Side-chain recognition of a DUF5666 domain-containing protein by a minibinder

The binder covered a surface made of a short helix, the loops around it and the hydrophobic N-terminal stretch of the target, a DUF5666 domain-containing protein from Pseudomonadota. Aromatic side chains and prolines lay there among asparagines and charged groups. All structures and outcomes described here were computed, and none was measured in an experiment.

Target sequence: MAASLAVLMAAPAGAHHSAAQFDFSTPVTLTGKVKRIRMANPHMRLVLEITDDKRGTRDVEFEGHSLNNFYRSGWRPDMIKVGDRIELRVAPRRDGEDGGYVTGVKTADGQEFGTGTTQRDAESGR

Starting binder, 72 residues: MSLAERYVEALARFAERRGDEESRFAFEMFRVSVEVAPEQAEELLRRVLELTGGDIERVARALYEYYRAYDQ

Predicted starting complex, target first:
């Protein structure tokens, strides 16, 4: 019986992914068109089509908290669909590359949800 | 009706009978998972059925433990 929980929990994503590579102290806001969304455990994934003057149009993948966490924050099925234009609040990658960690979402009709996570502790703790 | 959808219904009835938070949480999160990530939900259910033999109380408990780990 002890092995049953371990089997169900196989390969959980660790918190170090969230803390180590993302700068939660300097969140940025961006908008884009949803190309793919995967609301799942342990982390959701979101691909937005983003356009800017310097690099043009490209697809960017973002990581976020678990399906469970987003549901607790107010997300429900059908709030984000492929083709929707949404606004993200993102903890950017520390290496400056495309991507980041979702800390908030605002839909076109004004619904807002997300974690609002800060990472001051990670910066101060080493 | 898929096997996962049948278990959504069975979990709903079980949660209503029990009236406790753990069975309601297991039901709600499994229901949502079947809707938005059906392949993951089906794989999870398959593993749970192997471990529990399909007893609905044991299924609900296993799903509760699984989903609670991600409720951070």
């Amino acid at each position: 019986m002890a092995a049953s929980l371990a089997v169900l929990m196989a390969a959980p994503a660790g918190a170090h992914h969230s803390a180590a590579q993302f700068d939660f102290s300097t969140p940025v806001t961006l908008t884009g068109k949803v190309k793919r969304i995967r609301m799942a455990n342990p982390h959701m994934r979101l691909v937005l089509e983003i356009t800017d003057d310097k690099r043009g149009t490209r697809d960017v993948e973002f990581e976020g908290h678990s399906l469970n966490n987003f549901y607790r924050s107010g997300w429900r099925p059908d709030m984000i669909k492929v083709g929707d234009r949404i606004e993200l609040r993102v903890a950017p990658r520390r290496d400056g590359e495309d991507g980041g960690y979702v800390t908030g979402v605002k839909t076109a009709d004004g619904q807002e949800f997300g974690t609002g996570t800060t990472q001051r502790d990670a910066e101060s703790g080493r | 009706m898929s096997l996962a959808e049948r278990y959504v219904e069975a979990l709903a009835r079980f949660a209503e009978r029990r009236g406790d938070e753990e069975s309601r949480f297991a039901f709600e999160m499994f229901r949502v998972s079947v809707e938005v990530a059906p392949e993951q939900a089906e794989e999870l259910l398959r593993r749970v059925l192997e471990l529990t033999g399909g007893d609905i109380e044991r299924v609900a408990r296993a799903l509760y433990e699984y989903y609670r780990a991600y409720d951070q």

Initially, Glu28, Met29, Val32 and Val36 of the binder's second helix lay across the target patch formed by Leu67, Tyr71, Trp75 and Pro77. The third and fourth helices met the target's N-terminal stretch and Asn41 loop, while binder Asp71 paired with target Arg72. Each round made replacements in the working design, the best binder so far, and was compared with it.

Round 1. Glutamine in place of both Phe25 and Glu65 left the ranking essentially unchanged. Phe25 had only grazed target Asn68, and Glu65 had rested against target Leu5. Neither glutamine found a lasting partner, which suggested that those contacts mattered little in this design. The starting binder remained the working design.

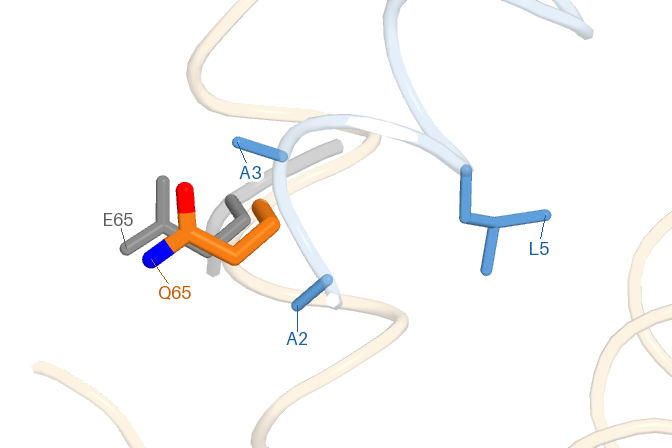
Glutamine in place of Glu65 near target Ala2, Ala3 and Leu5, with the old side chain gray, the new one orange and target residues blue. Throughout, dashed lines are the polar contacts of just the one model drawn; the discussion ignores those that don't recur across predictions.

Round 2. Tryptophan in place of Val36, phenylalanine in place of Gln40 and serine in place of Asp71 ranked far lower, and the complex could not be modelled reliably. Val36 had fitted against target Leu67, Trp75 and Pro77, where tryptophan may have been too bulky. Gln40's hydrogen bond to the target Asn41 backbone and Asp71's salt bridge were also at stake, so the cause remained open.

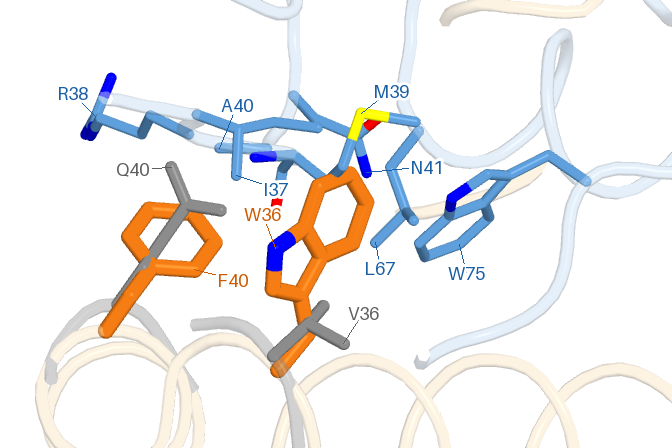
Tryptophan in place of Val36 and phenylalanine in place of Gln40, overlaid on the earlier pose near target Asn41, Leu67 and Trp75.

Round 3. With glycine in place of Arg31, glutamate in place of Tyr70 and arginine in place of Gln72, the predicted effect was negative and the binding geometry uncertain. Tyr70 had covered target Asn41, Pro42 and Asn68, a role poorly suited to a charged side chain. Glycine could also have loosened the second helix.

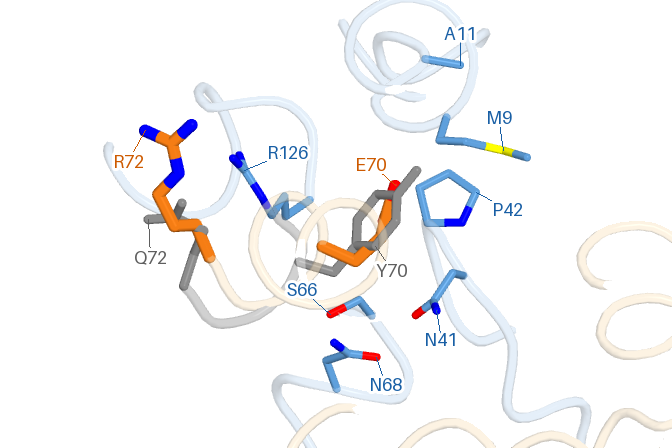
Glutamate in place of Tyr70 and arginine in place of Gln72, with target Asn41, Pro42, Asn68 and Arg126.

Round 4. Valine in place of Leu44, methionine in place of Tyr67, leucine in place of Tyr70 and asparagine in place of Asp71 came out about level in the prediction. Leu70 retained only target Asn41, and Met67 scarcely reached target Asn68. However, Val44 met target Met9, and Asn71 traded the salt bridge for hydrogen bonds with target Asn68, Arg72 and Arg126. Gains may have offset losses, and the set was not adopted.

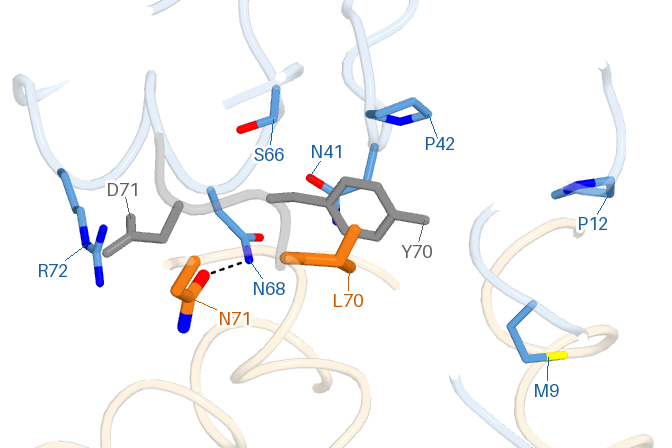
Leucine in place of Tyr70 and asparagine in place of Asp71, with target Asn41, Pro42, Asn68 and Arg72.

Round 5. Phenylalanine in place of both Leu44 and Tyr66 was computed to be strongly unfavorable, yielding no dependable arrangement. Both binder residues had lain near target Leu8, although Leu44 only brushed it. Added bulk at one position or the missing hydroxyl at the other could have been responsible, but the contacts did not settle it.

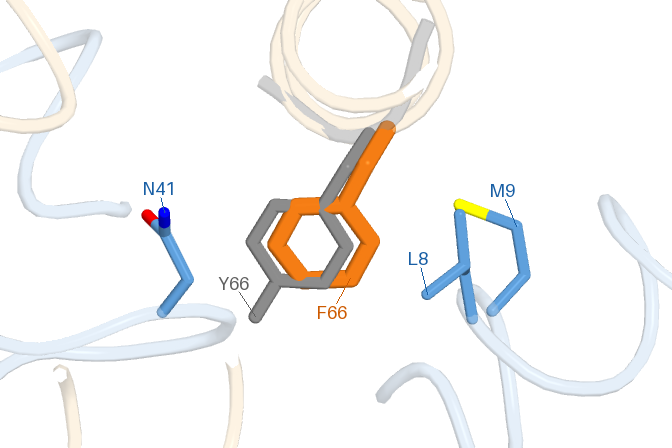
Phenylalanine in place of Tyr66, overlaid on the earlier pose near target Leu8, Met9 and Asn41.

Round 6. A variant with alanine in place of Phe25, lysine in place of Ser33, isoleucine in place of Val36 and threonine in place of Ala69 underperformed badly in silico and could not be placed with confidence. Ser33 had sat at the edge of target Leu67, Val36 against it, and Ala69 against target Met9. Enlarging all three may have crowded the interface.

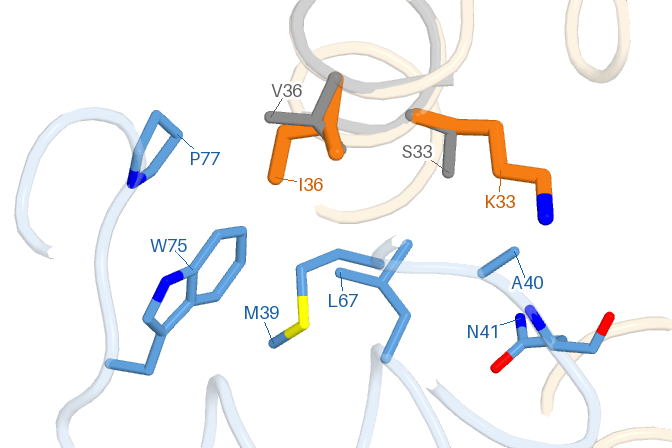
Isoleucine in place of Val36 and lysine in place of Ser33, overlaid on the earlier pose near target Asn41, Leu67 and Trp75.

Round 7. Arginine in place of both Glu35 and Glu43, with aspartate in place of Gln40, ranked higher. Glu35 had put a negative charge beside target Asp78, whereas Arg35 formed a salt bridge with it and still leaned on target Pro77. Asp40 gave up the hydrogen bond to target Asn41 but paired with target Arg38, although Arg43 brought a like charge near that arginine. Better charge matching probably contributed, and this became the working design.

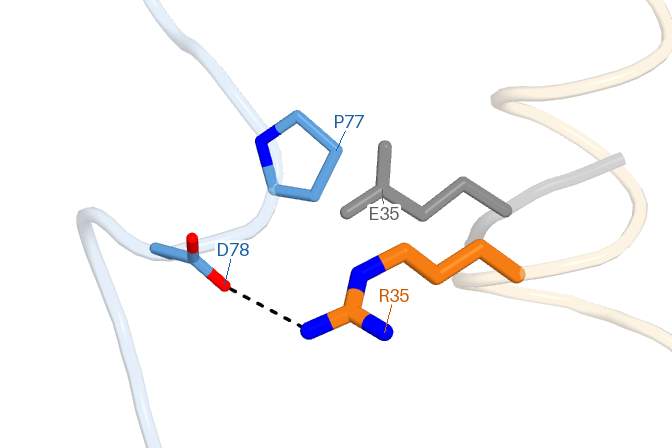
Arginine in place of Glu35, with target Pro77 and Asp78.

Round 8. Phenylalanine in place of Tyr66, histidine in place of Tyr70, glutamine in place of Asp71 and isoleucine in place of Gln72 came out far behind in the prediction, without a trustworthy pose. The two tyrosines had together covered target Leu8, Met9, Asn41, Pro42, Ser66 and Asn68. Altering both while removing Asp71's charge may have unseated the binder's C-terminal end.

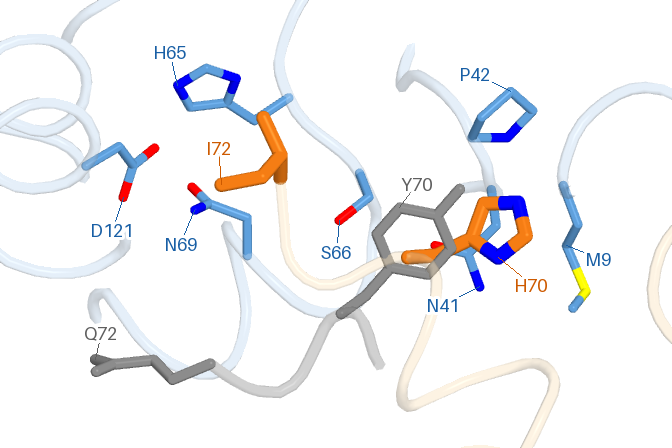
Histidine in place of Tyr70 and isoleucine in place of Gln72, with target Asn41, Pro42, Ser66 and Asn69.

Round 9. The predicted effect was negative for isoleucine in place of Val36, histidine in place of both Tyr66 and Tyr67, and alanine in place of Tyr70. Ile36 preserved valine's contacts, and His67 added a hydrogen bond to target Asn68. His66, however, lost target Leu8 and Met9, and Ala70 reached only target Asn41. The binder shifted, and its third helix lost contacts with target Val7 and Leu8. Reduced packing was a plausible cause.

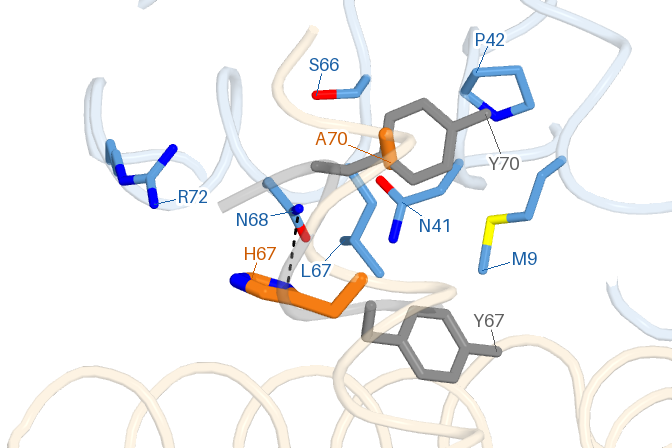
Alanine in place of Tyr70 and histidine in place of Tyr67, with target Asn41, Pro42 and Asn68.

Round 10. Glutamate in place of Ser33, glutamine in place of Asp40, valine in place of Arg61 and leucine in place of Glu65 outperformed the working design in silico. Serine had hardly reached target Leu67, but Glu33 lay against target Ala40 and Leu67 and hydrogen-bonded to the target Asn41 backbone. The restored Gln40 bonded to that backbone too, and to target Arg38. Leu65 met target Leu5, Val61 had no partner, and binder Phe25 settled onto target Tyr71 and Arg72. Firmer anchoring of the Asn41 loop was one likely benefit, and all four replacements were carried forward.

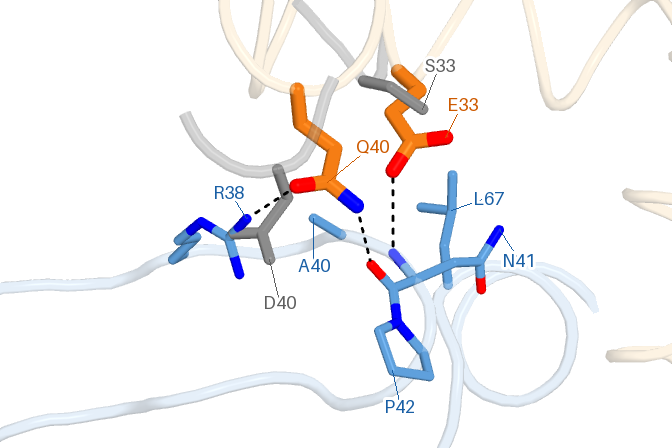
Glutamine in place of Asp40 and glutamate in place of Ser33, with target Arg38, Ala40, Asn41 and Leu67.

Round 11. Leucine in place of Phe27 and alanine in place of Arg47 were computed to be favorable. Phe27 had made no lasting target contact, Arg47 had only skimmed target Val7 and Leu8, and neither new residue engaged the target. Binder Met29 regained contact with target Leu67, but the benefit was otherwise unexplained. This variant became the working design.

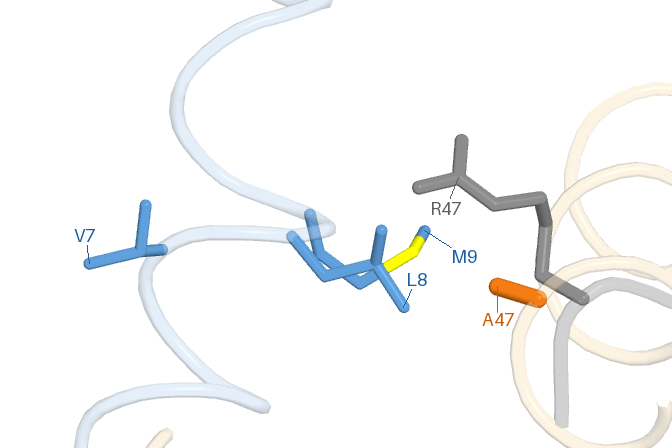
Alanine in place of Arg47, with target Val7, Leu8 and Met9.

Round 12. Glutamate in place of both Phe25 and Gln72, with histidine in place of Glu33, ranked much lower. His33 kept target Leu67 but lost target Ala40 and the bond to Asn41. Glu25 gave up the ring's packing on target Asn68, Tyr71 and Arg72, and Glu72 lost the hydrogen bond to target Arg126. Nearby arginines were thus not enough to give the new acids steady partners.

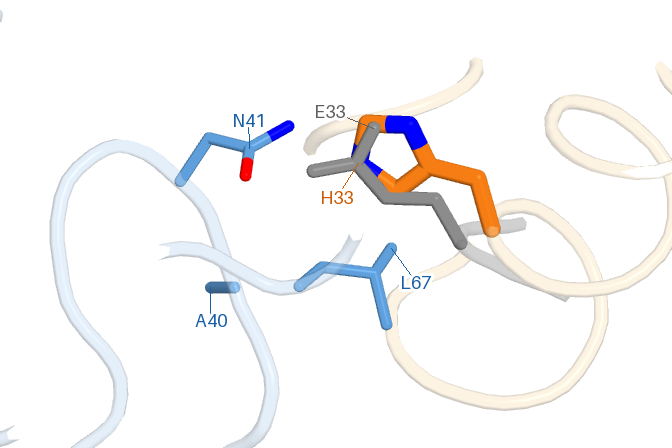
Histidine in place of Glu33, with target Ala40, Asn41 and Leu67.

Round 13. Isoleucine in place of Glu33, leucine in place of Ala62 and phenylalanine in place of Tyr67 had a large negative predicted effect. Ile33 touched target Leu67 but had no polar group for the target Asn41 backbone. Phe67 preserved the main-chain bond to target Asn68, and Leu62 added packing on target Leu5 and Leu8. The extra hydrophobic contact apparently could not make up for a weaker hold on the loop.

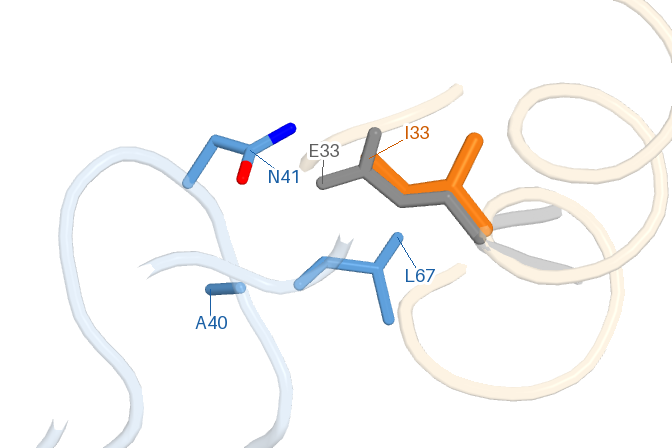
Isoleucine in place of Glu33, with target Ala40, Asn41 and Leu67.

Round 14. Methionine in place of Glu33, with glutamate in place of Arg35, Asp55 and Leu65, came out behind in the prediction. Met33 retained only target Leu67, and Glu35 turned the salt bridge with target Asp78 back into a like-charge encounter. Positions 55 and 65 made little or no contact before or after. The contacts did not explain why this setback was milder than the preceding two.

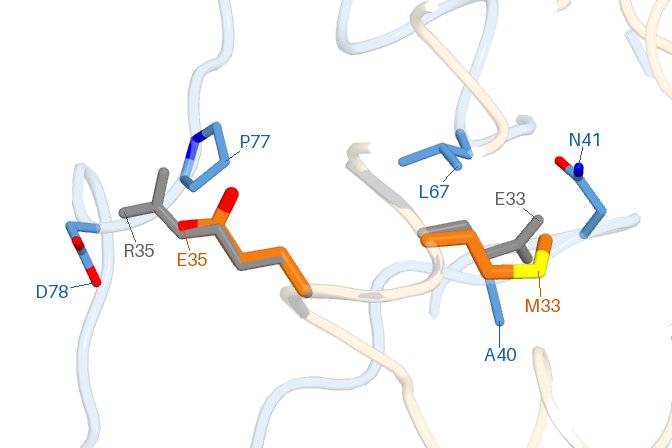
Methionine in place of Glu33 and glutamate in place of Arg35, with target Asn41, Leu67, Pro77 and Asp78.

Round 15. Tyrosine in place of Glu21, leucine in place of Glu33 and methionine in place of Arg35 underperformed by a wide margin in silico. Tyr21 offered target Arg72 a hydrogen bond instead of a salt bridge, and Met35 kept target Pro77 without pairing with Asp78. Both positions 33 and 40 lost their bonds to the target Asn41 backbone. Much of the packing survived, which pointed to the polar losses.

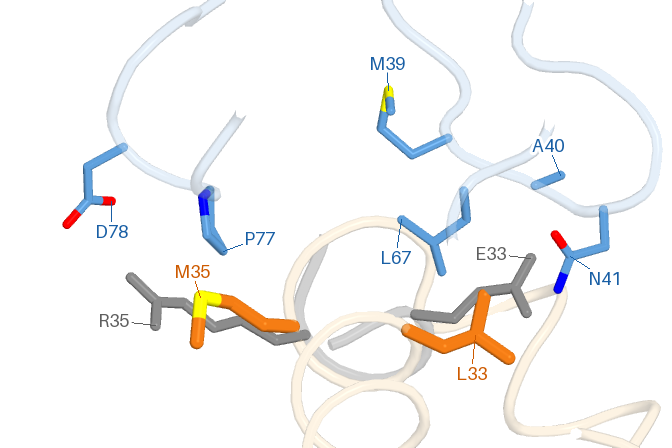
Leucine in place of Glu33 and methionine in place of Arg35, with target Asn41, Leu67, Pro77 and Asp78.

Round 16. Arginine in place of Glu9, glutamine in place of Glu33 and glutamate in place of Asp71 were computed to be highly unfavorable. Position 9 stayed clear of the target. Gln33, despite resembling glutamate, held only target Leu67, hinting that the charge mattered. The longer Glu71 exchanged the salt bridge for hydrogen bonds to target Asn68 and Arg72. The binder also moved, and Phe25 lost its packing.

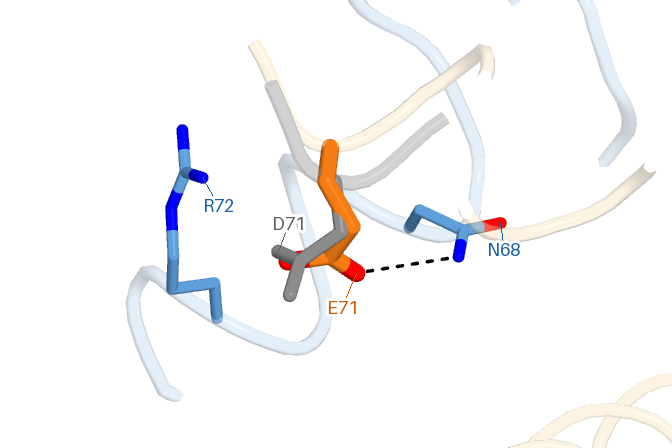
Glutamate in place of Asp71, with target Asn68 and Arg72.

Round 17. With glutamine in place of Met29, aspartate in place of Glu33 and glycine in place of Tyr70, the design ranked far lower and its placement was unreliable. Met29 had supplied nonpolar contact to target Leu67, Asn68 and Tyr71, and glycine removed Tyr70's ring altogether. Aspartate kept the charge but may have been too short to reach the target Asn41 backbone.

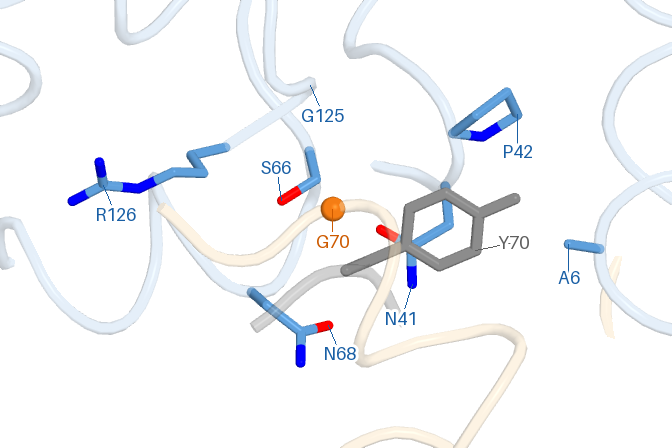
Glycine in place of Tyr70, overlaid on the earlier pose near target Asn41, Pro42, Ser66 and Asn68.

Round 18. Glycine in place of Ala4 and proline in place of Glu22 fell well behind in the prediction. Neither position engaged the target before or after, yet binder Phe25 lost target Asn68, Tyr71 and Arg72. Both new residues tend to destabilize helices, and Pro22 lay one turn from Phe25, so local distortion was a reasonable inference.

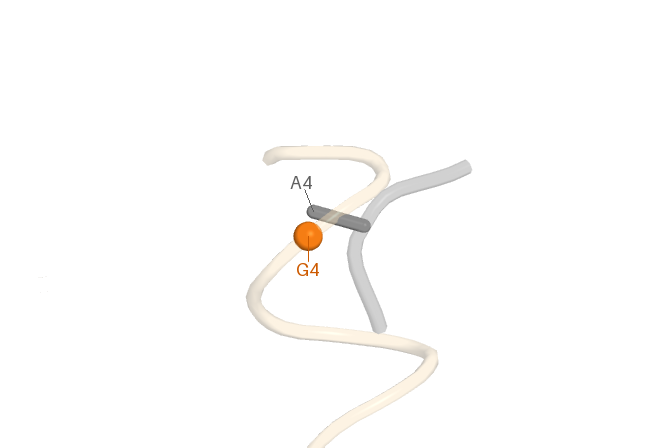
Glycine in place of Ala4, with no target residue close enough to be drawn.

The best design overall came from round 11 and ranked far higher than the start, with a confidently predicted interface. It carried the new residues Leu27, Glu33, Arg35, Arg43, Ala47, Val61 and Leu65, while position 40 had returned to glutamine.

Final binder: MSLAERYVEALARFAERRGDEESRFALEMFRVEVRVAPEQAERLLRAVLELTGGDIERVAVALYLYYRAYDQ

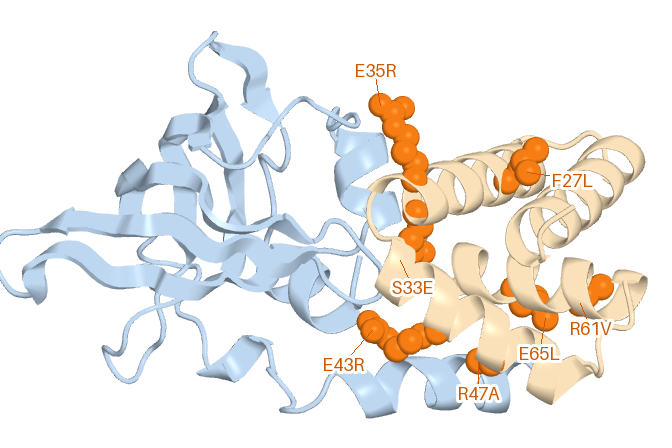
The final complex, with the target pale blue, the binder pale orange and side chains that differ from the start as orange spheres.

Because replacements always came in groups, each preference remained an inference. The predictions favored a nonpolar face on the binder's second helix, with Phe25, Met29, Val32 and a compact Val36 covering target Leu67, Tyr71, Trp75 and Pro77, and Glu28 hydrogen-bonding to Tyr71. At the target's Asn41 backbone they favored binder Glu33, accompanied by Gln40, and every variant that gave up this glutamate ranked lower. They also favored complementary charges, with binder Arg35 facing target Asp78 and binder Glu21 and Asp71 facing target Arg72.

Toward the binder's C-terminus, the predictions favored Tyr66 and a substantial side chain at position 70 against the target's Asn41 loop, with Gln72 reaching target Arg126. Tyr70 made the broadest contact, although leucine there and asparagine at 71 were tolerated in one combination. Features to avoid, as far as the predictions showed, were an acid facing target Asp78, a very large residue at binder position 36, a tiny or acidic one at 70, glycine or proline within the helices, and hydrophobic contact gained at the expense of the polar anchors.